# Fitting a minibinder to an HNH nuclease domain protein

How does a small protein grip a surface that mixes flexible, positively charged arginines with exposed aromatic and aliphatic side chains? Charged groups resist losing their water, while greasy ones favor burial, and a binder has to accommodate both at close quarters.

The target is a bacterial HNH nuclease domain-containing protein, possibly just one domain of it: MPVSQLTRRLVRERANRYCEYCHADERWQFIRFTIDHIRPQSAGGSDKADNLALACRNCNERRGNRMTGRDPDSGEMVVLFNPRSQLWSDHFVWDTTRLRIVGQTPSGRATVVLLDLNDDRHDGDVIRIRQRDLLDGYHPPQDDPVLPDESPG

The starting design is a helical minibinder of 70 residues: SEMLERFARLFSGVHFDPEEGGFDEEAIEAILEELAREFPDLSPDEFFEEVLELRELYRAYYEEAARARQ

Predicted complex (target, then binder):
């Protein structure tokens, strides 16, 4: 059964229109974000809102059907960040420039790597988009943590 | 800019689907492809920068259409 319109609206409003992995804002994207099944339907995941997340196309495609990824620090396979049971701010922080996401836990680090949250090598350069949105006052989300600036200036 | 004015003209006929809460994505892709053909002297980086400018206008259209649905 496909996700109902009512459920899609709930998921979007709950996420405040942000991608729940990379915190990109759906409002200024030409292509709307997707409804991501955290446990994929192929593994028995439900269509109920407690198994759903709002995800940009890149994050949804790069995650695919995976629920685990490799932590680059330990080398171990760990559970990926789950927006229905974990807080973004517990696992991620914006660097001092506000342009790059830093993973703070095994799950956060694995998610940054697997979903390529800081991709700067493609035509749709997320860093350039974040930089423009920062200058225009739309990035980052207001309550997101940011590493302190330790410059002497 | 010339591209901004052209985008606005092409976008004026794009349908907003209140059930899906968004504009017709195929129409938007077709507009971006047409703009790439109309401005062939722009490098890929220059075209990308212009597309970033178009996003501000798109945001205004989206907010207007979404408010009307409310």
């Amino acid at each position: 059964m496909p996700v109902s319109q009512l459920t899609r609206r709930l998921v979007r409003e709950r996420a405040n229109r942000y991608c729940e992995y990379c915190h990109a804002d759906e409002r200024w994207q030409f292509i709307r974000f997707t409804i991501d099944h955290i446990r994929p339907q192929s593994a028995g995941g439900s269509d109920k809102a407690d198994n759903l997340a709002l995800a940009c196309r890149n994050c949804n495609e790069r995650r695919g059907n995976r629920m685990t990824g490799r932590d680059p620090d330990s080398g171990e396979m760990v559970v990926l960040f789950n927006p229905r049971s974990q807080l973004w701010s517990d696992h991620f922080v914006w660097d001092t420039t506000r342009l790059r996401i830093v993973g703070q836990t095994p799950s956060g680090r694995a998610t940054v790597v697997l979903l390529d949250l800081n991709d700067d090598r493609h035509d749709g350069d997320v860093i350039r988009i974040r930089q423009r949105d920062l200058l225009d006052g739309y990035h980052p989300p207001q309550d997101d943590p940011v590493l302190p600036d330790e410059s002497p200036g | 800019s010339e591209m901004l004015e052209r985008f606005a003209r092409l976008f004026s006929g794009v349908h907003f689907d209140p059930e899906e809460g968004g504009f017709d994505e195929e129409a938007i892709e077709a507009i971006l492809e047409e703009l790439a053909r109309e401005f062939p002297d722009l490098s890929p980086d220059e075209f990308f920068e212009e597309v970033l400018e178009l996003r501000e206008l798109y945001r205004a259209y989206y907010e207007e259409a979404a408010r009307a649905r409310q």

Every structure here is predicted, and every binding outcome is inferred from those models without measurement. Each design is built from, and compared with, the best one so far, called the reference. All changes are in the binder, and target residues are identified as such.

## Helix 3, helix 2 and the acidic loop

What does Arg59Val + Arg69Ser do in helix 3? Predicted affinity stays about the same, so the starting design remains the reference. Val59 keeps the arginine's contact with target Trp28 but loses target Tyr138, while Ser69 removes a positive charge near target Arg9. A loss and a gain may be cancelling.

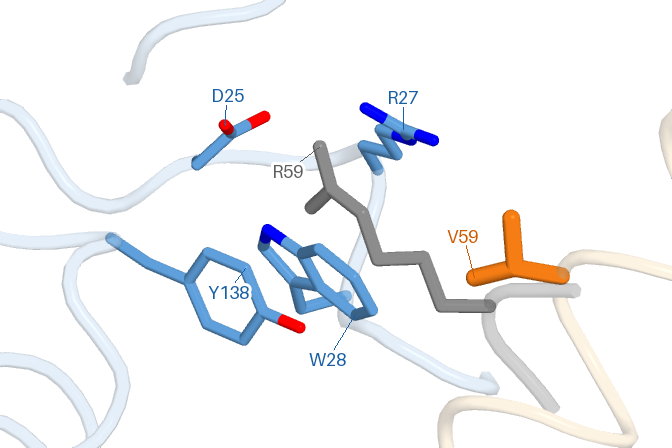
Arg59Val beside target Trp28 and Tyr138, with the old side chain in gray, the new one in orange and target residues in blue. Dashes in these pictures mark polar contacts in a single prediction; the description keeps to bonds found in a majority of the models.

How does Glu20Gln + Leu32Trp + Val51Met fare? It ranks worse, with no reliable placement on the target. Glutamine cannot keep Glu20's salt bridge to target Arg8, and the larger residues at 32 and 51 may crowd target Phe30. Any of these could be responsible.

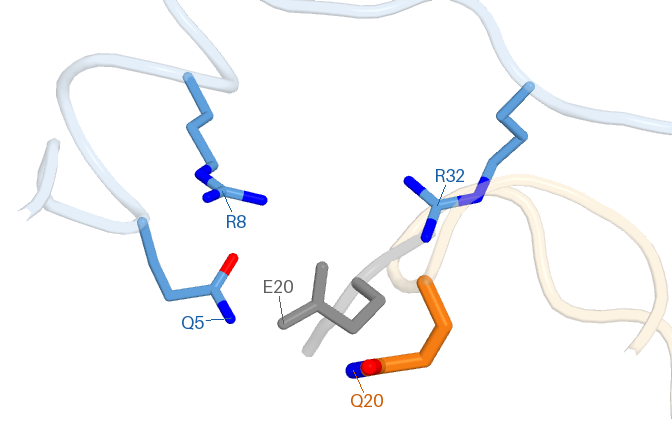
Glu20Gln near target Gln5, Arg8 and Arg32, with the variant laid onto the earlier design's pose.

What about Glu19Tyr + Glu25Leu + Tyr62Lys? This design is predicted to bind far more weakly, and its pose is uncertain. Glu19 only grazes the target, but Glu25 pairs with target Arg57 and hydrogen-bonds to the backbone of target Arg32, which a leucine side chain cannot do. Lys62 also puts a positive charge where tyrosine hydrogen-bonds to target Arg17.

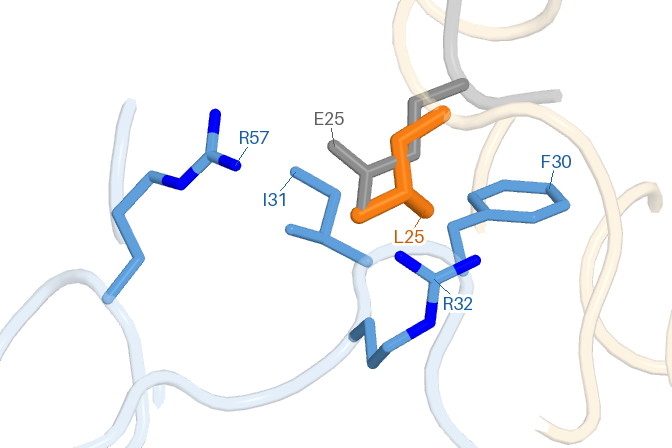
Glu25Leu with target Phe30, Ile31, Arg32 and Arg57.

## Along the target loop from Gln29 to Arg32

Does Gly22Ala + Tyr58His make a difference? The ranking is essentially unchanged, and the pair is not kept. Ala22 rests against target Arg32, which glycine hardly reaches. His58 stays on target Phe30 but gives up the tyrosine's packing and hydrogen bond with target Gln29. Binder Arg59 gains salt bridges to target Asp133 and Asp136, yet there is no net benefit.

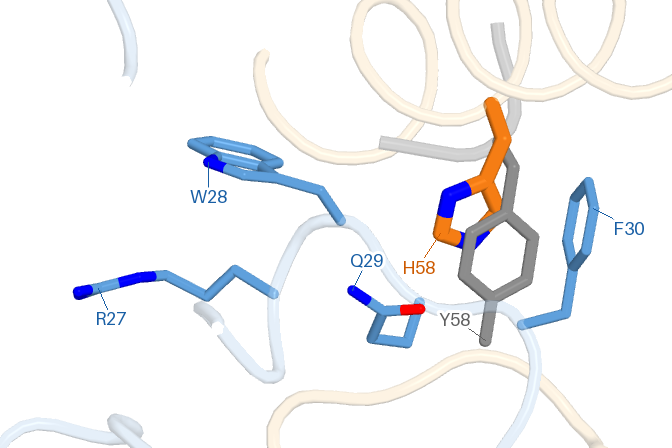
Tyr58His with target Arg27, Trp28, Gln29 and Phe30.

What happens with Gly22Asp alone? Predicted affinity decreases sharply, and no clear binding mode emerges. An acid near target Arg32 looks attractive, but glycine allows tight spacing and backbone angles that other residues tolerate poorly. The loop may need that freedom here.

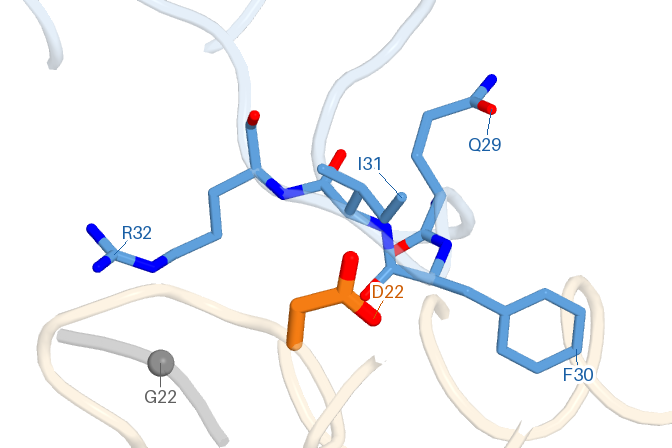
Gly22Asp near target Ile31 and Arg32, with the variant superimposed on the earlier design's pose.

Where does Glu29Tyr + Tyr58Met land? It is predicted to impair binding, leaving no trustworthy pose. Methionine removes the ring that lies against target Gln29 and Phe30, while tyrosine adds bulk where Glu29 brushes target Ile31. Their effects cannot be separated.

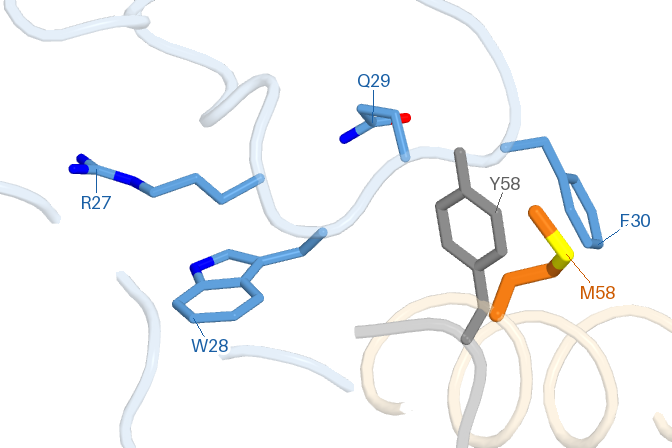
Tyr58Met beside target Trp28, Gln29 and Phe30.

How about Glu19Asp + Glu29Arg? It ranks about level with the reference, which stays in place. Asp19 makes fuller contact with target Gln5, and Arg29 finds no lasting partner. Even a charge reversal at 29 seems tolerable in this setting.

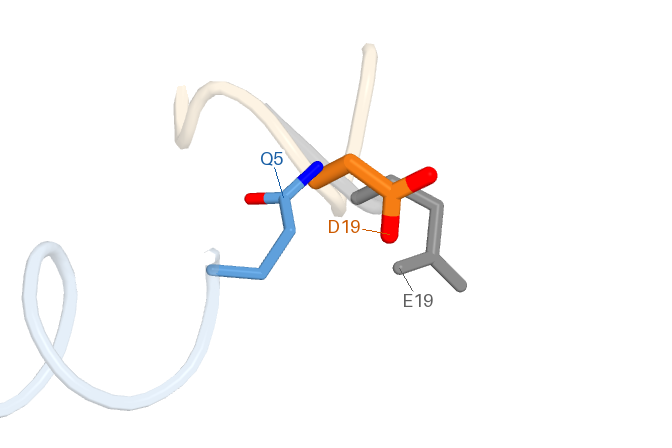
Glu19Asp next to target Gln5.

What does Tyr58His do by itself? It is predicted to bind more tightly and becomes the reference. His58 again keeps target Phe30 and releases target Gln29, while binder Arg59 pairs with target Asp133 and binder Glu63 meets target Trp28. The smaller ring may let helix 3 settle better, and the comparison suggests that Gly22Ala offsets this benefit in the earlier pair.

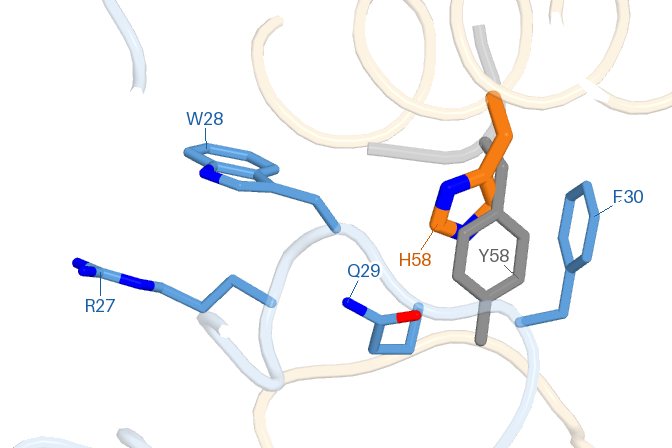
Tyr58His among target Arg27, Trp28, Gln29 and Phe30.

With His58 in place, what comes of Glu25Gln + Glu63Met? Predicted affinity increases, and both changes carry forward. Gln25 keeps contact with target Ile31 and the hydrogen bond to the target Arg32 backbone, but loses the glutamate's salt bridge to that arginine. Met63 gives up a hydrogen bond to target Tyr138 and stays on target Trp28. A nonpolar partner for that indole ring may outweigh the polar losses.

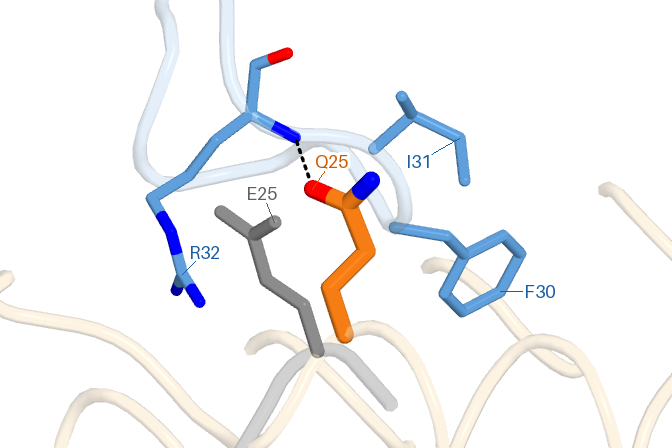
Glu25Gln with target Phe30, Ile31 and Arg32.

What follows from Gln25Asp + Ile28Val + Glu56Pro? The trio ranks better and becomes the reference. Asp25 restores the salt bridge to target Arg32 while keeping the backbone hydrogen bond, and Val28 still touches target Phe30. Pro56 removes an acid close to target Asp136 and leans on target Arg132. Proline usually strains a helix, so better charge matching may be paying that cost.

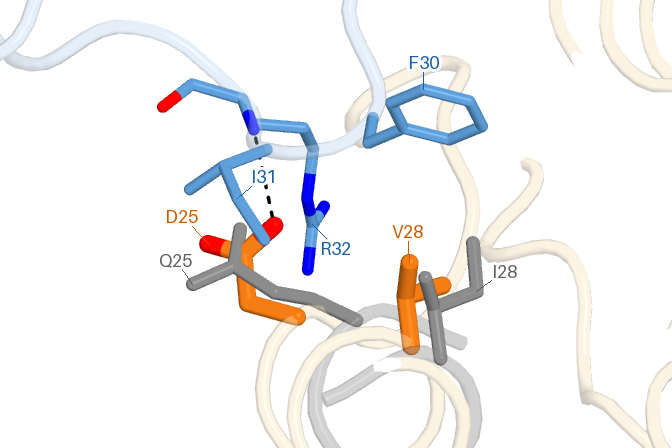
Gln25Asp + Ile28Val beside target Phe30, Ile31 and Arg32.

## The faces of the binder's helices

Does Ala68Glu alter the picture? Predicted binding holds steady, and the change is left behind. Neither side chain keeps hold of the target from this end of helix 3. A salt bridge from binder Glu29 to target Arg57 disappears at no evident cost.

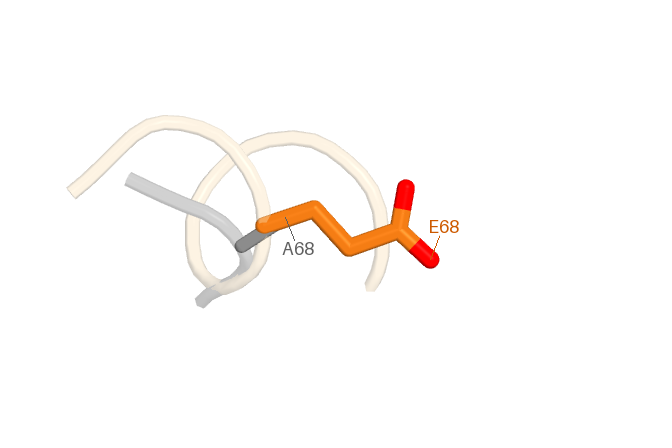
Ala68Glu, with no target residue near enough to draw.

What is the effect of Leu52Gln? It is expected to hurt badly. Leu52 nestles against target Arg128 and Ile129, whereas glutamine only skims target Ile129 and Arg132. An arginine has a hydrocarbon stem beneath its charge, so this patch probably suits a nonpolar side chain better than an amide.

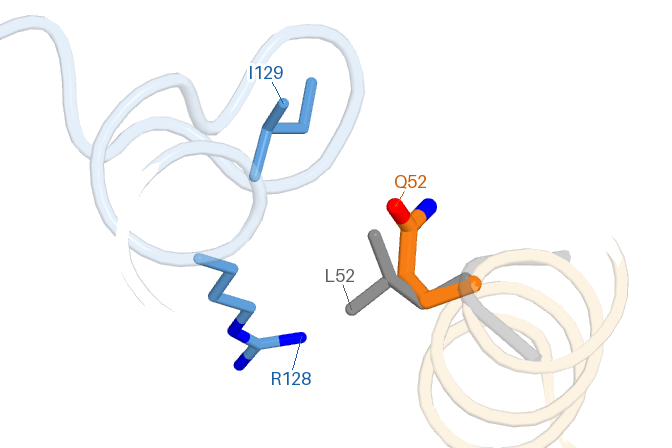
Leu52Gln facing target Arg128 and Ile129.

How does Leu32Pro + Val51Thr compare? It ranks far worse. Pro32 still reaches target Phe30, but Thr51 loses the valine's contact with that ring, and binder Glu20 loses its salt bridge to target Arg8. Proline may distort helix 2, threonine may be too polar, or both.

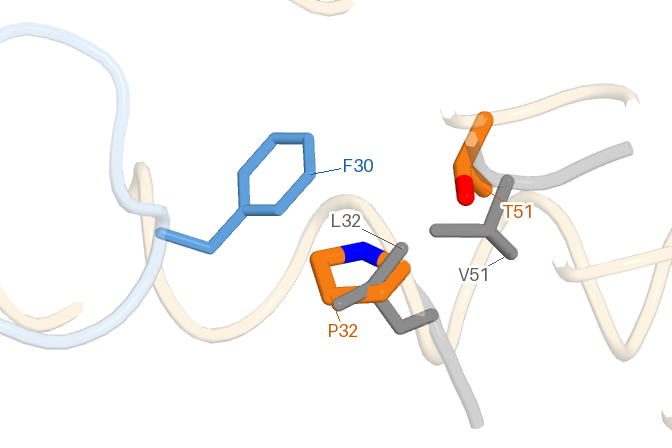
Leu32Pro + Val51Thr around target Phe30.

## Around target Arg17

What does Tyr62Asn bring? A large decrease in predicted affinity. Tyr62 lies against target Arg27 in the reference, while the shorter asparagine has no stable contact. The binder backbone at Glu20 and Gly21 also loses its hydrogen bonds to target Arg17, suggesting that the ring helps organize this corner.

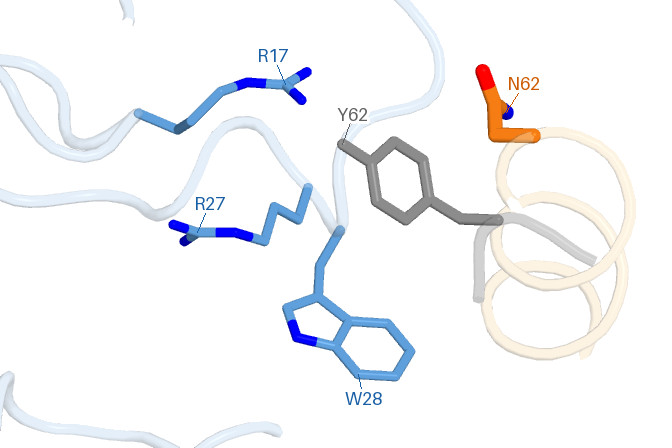
Tyr62Asn with target Arg17, Arg27 and Trp28.

And Gly21Glu + Glu53Asp? The pair is predicted to improve binding and gives a new reference. Glu21 keeps the glycine's backbone hydrogen bond to target Arg17 and adds a salt bridge to it, while Asp53 preserves the pairing with target Arg132. Binder Glu20 and Glu49 gain salt bridges to target Arg32 and Arg132, respectively. The added acid is a plausible cause, though neither change is tested alone.

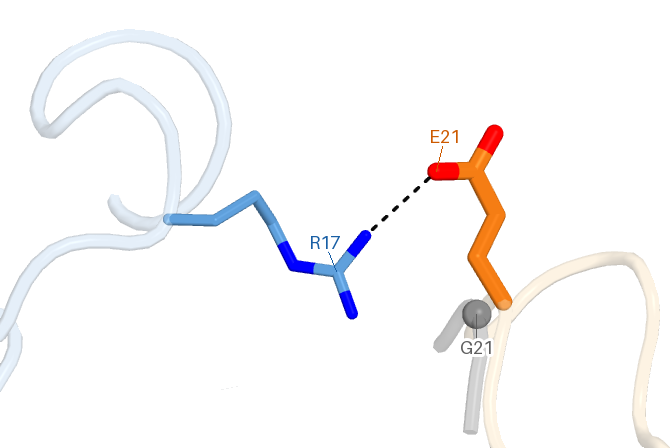
Gly21Glu next to target Arg17.

## The target's Asp123 to Tyr138 stretch and the acidic loop

How does the interface respond to Arg55Gly + Arg59Glu? The design is predicted to bind much more weakly and has no dependable pose. Arg55 hydrogen-bonds to target Trp28 and Gln29, lies on target Phe30 and pairs with target Asp133, and glycine removes that whole side chain. Glu59 puts an acid where arginine pairs with target Asp133 and Asp136, probably turning attraction into repulsion.

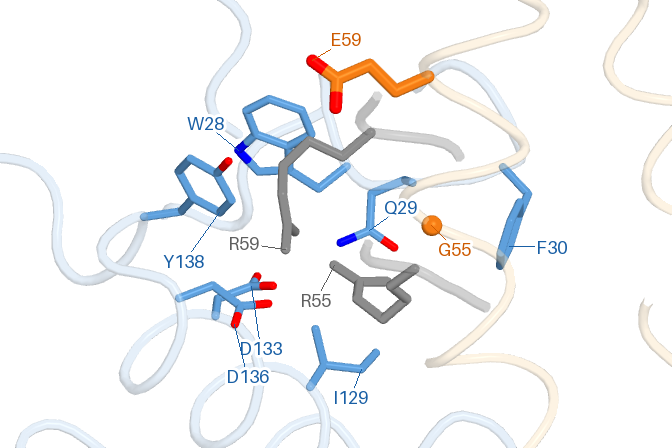
Arg55Gly + Arg59Glu with target Trp28, Phe30, Asp133, Asp136 and Tyr138.

What happens with Phe48Asn? It ranks much worse. The phenylalanine spreads across target Asp123, Gly124, Asp125, Arg128 and Ile129, whereas asparagine scarcely reaches target Arg128. Broad coverage by a ring apparently matters even among mostly polar neighbors.

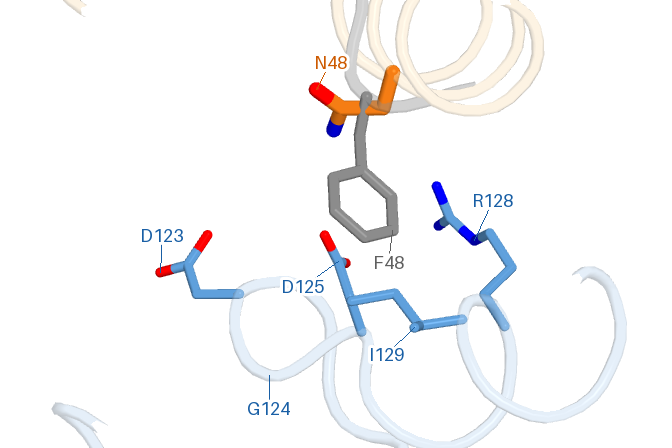
Phe48Asn beside target Asp123, Gly124, Asp125, Arg128 and Ile129.

What does Glu20Ser + Glu49Ala do? Predicted affinity decreases steeply. Glu20 forms salt bridges with target Arg8, Arg12 and Arg32, but Ser20 offers only a backbone hydrogen bond to the last of these. Ala49 gives up the bridges to target Arg128 and Arg132. Lost charge pairing is the likely reason, with each change's share unknown.

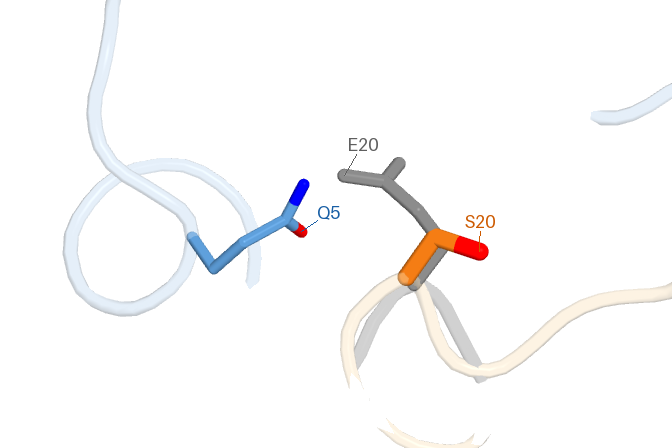
Glu20Ser near target Gln5, with the old binder laid onto the new pose.

## The whole interface

The best design overall is the reference reached with Gly21Glu + Glu53Asp. It ranks far better than the start, has a confidently predicted interface, and carries Gly21Glu + Glu25Asp + Ile28Val + Glu53Asp + Glu56Pro + Tyr58His + Glu63Met.

Its sequence is: SEMLERFARLFSGVHFDPEEEGFDDEAVEAILEELAREFPDLSPDEFFEEVLDLRPLHRAYYMEAARARQ

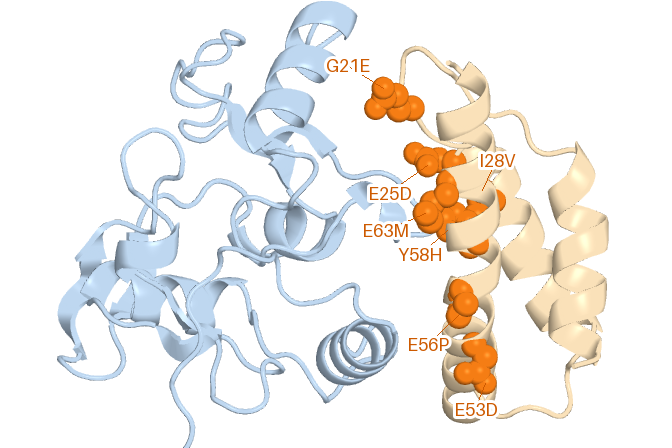
The final complex, with the target in pale blue, the binder in pale orange and side chains that differ from the start as orange spheres.

The predictions favor a binder that surrounds target Phe30 with nonpolar side chains, here Phe7, Val28, Leu32, Val51 and Leu54, with histidine preferred over tyrosine at 58. Along helix 3, they favor a broad ring at 48 and a greasy residue at 52 against target Arg128 and Ile129, plus tyrosine at 62 near target Arg17 and Arg27. Single changes support these choices at 48, 52, 58 and 62.

They also favor matching charge locally, although that evidence comes from combined changes. Binder acids at 20, 21 and 25 meet the arginines of the target's N-terminal region, and those at 45, 49 and 53 face target Arg128 and Arg132. Binder Arg55 and Arg59 answer the acidic patch of target Asp133 and Asp136.

The models argue against small polar replacements at 48, 52 or 62, removing both arginines at 55 and 59, neutralizing 20 and 49 together, and pairing proline at 32 with threonine at 51. Even beside so many arginines, an acid needs the right place: glutamate fits at binder position 21, while neighboring 22 is best left as glycine.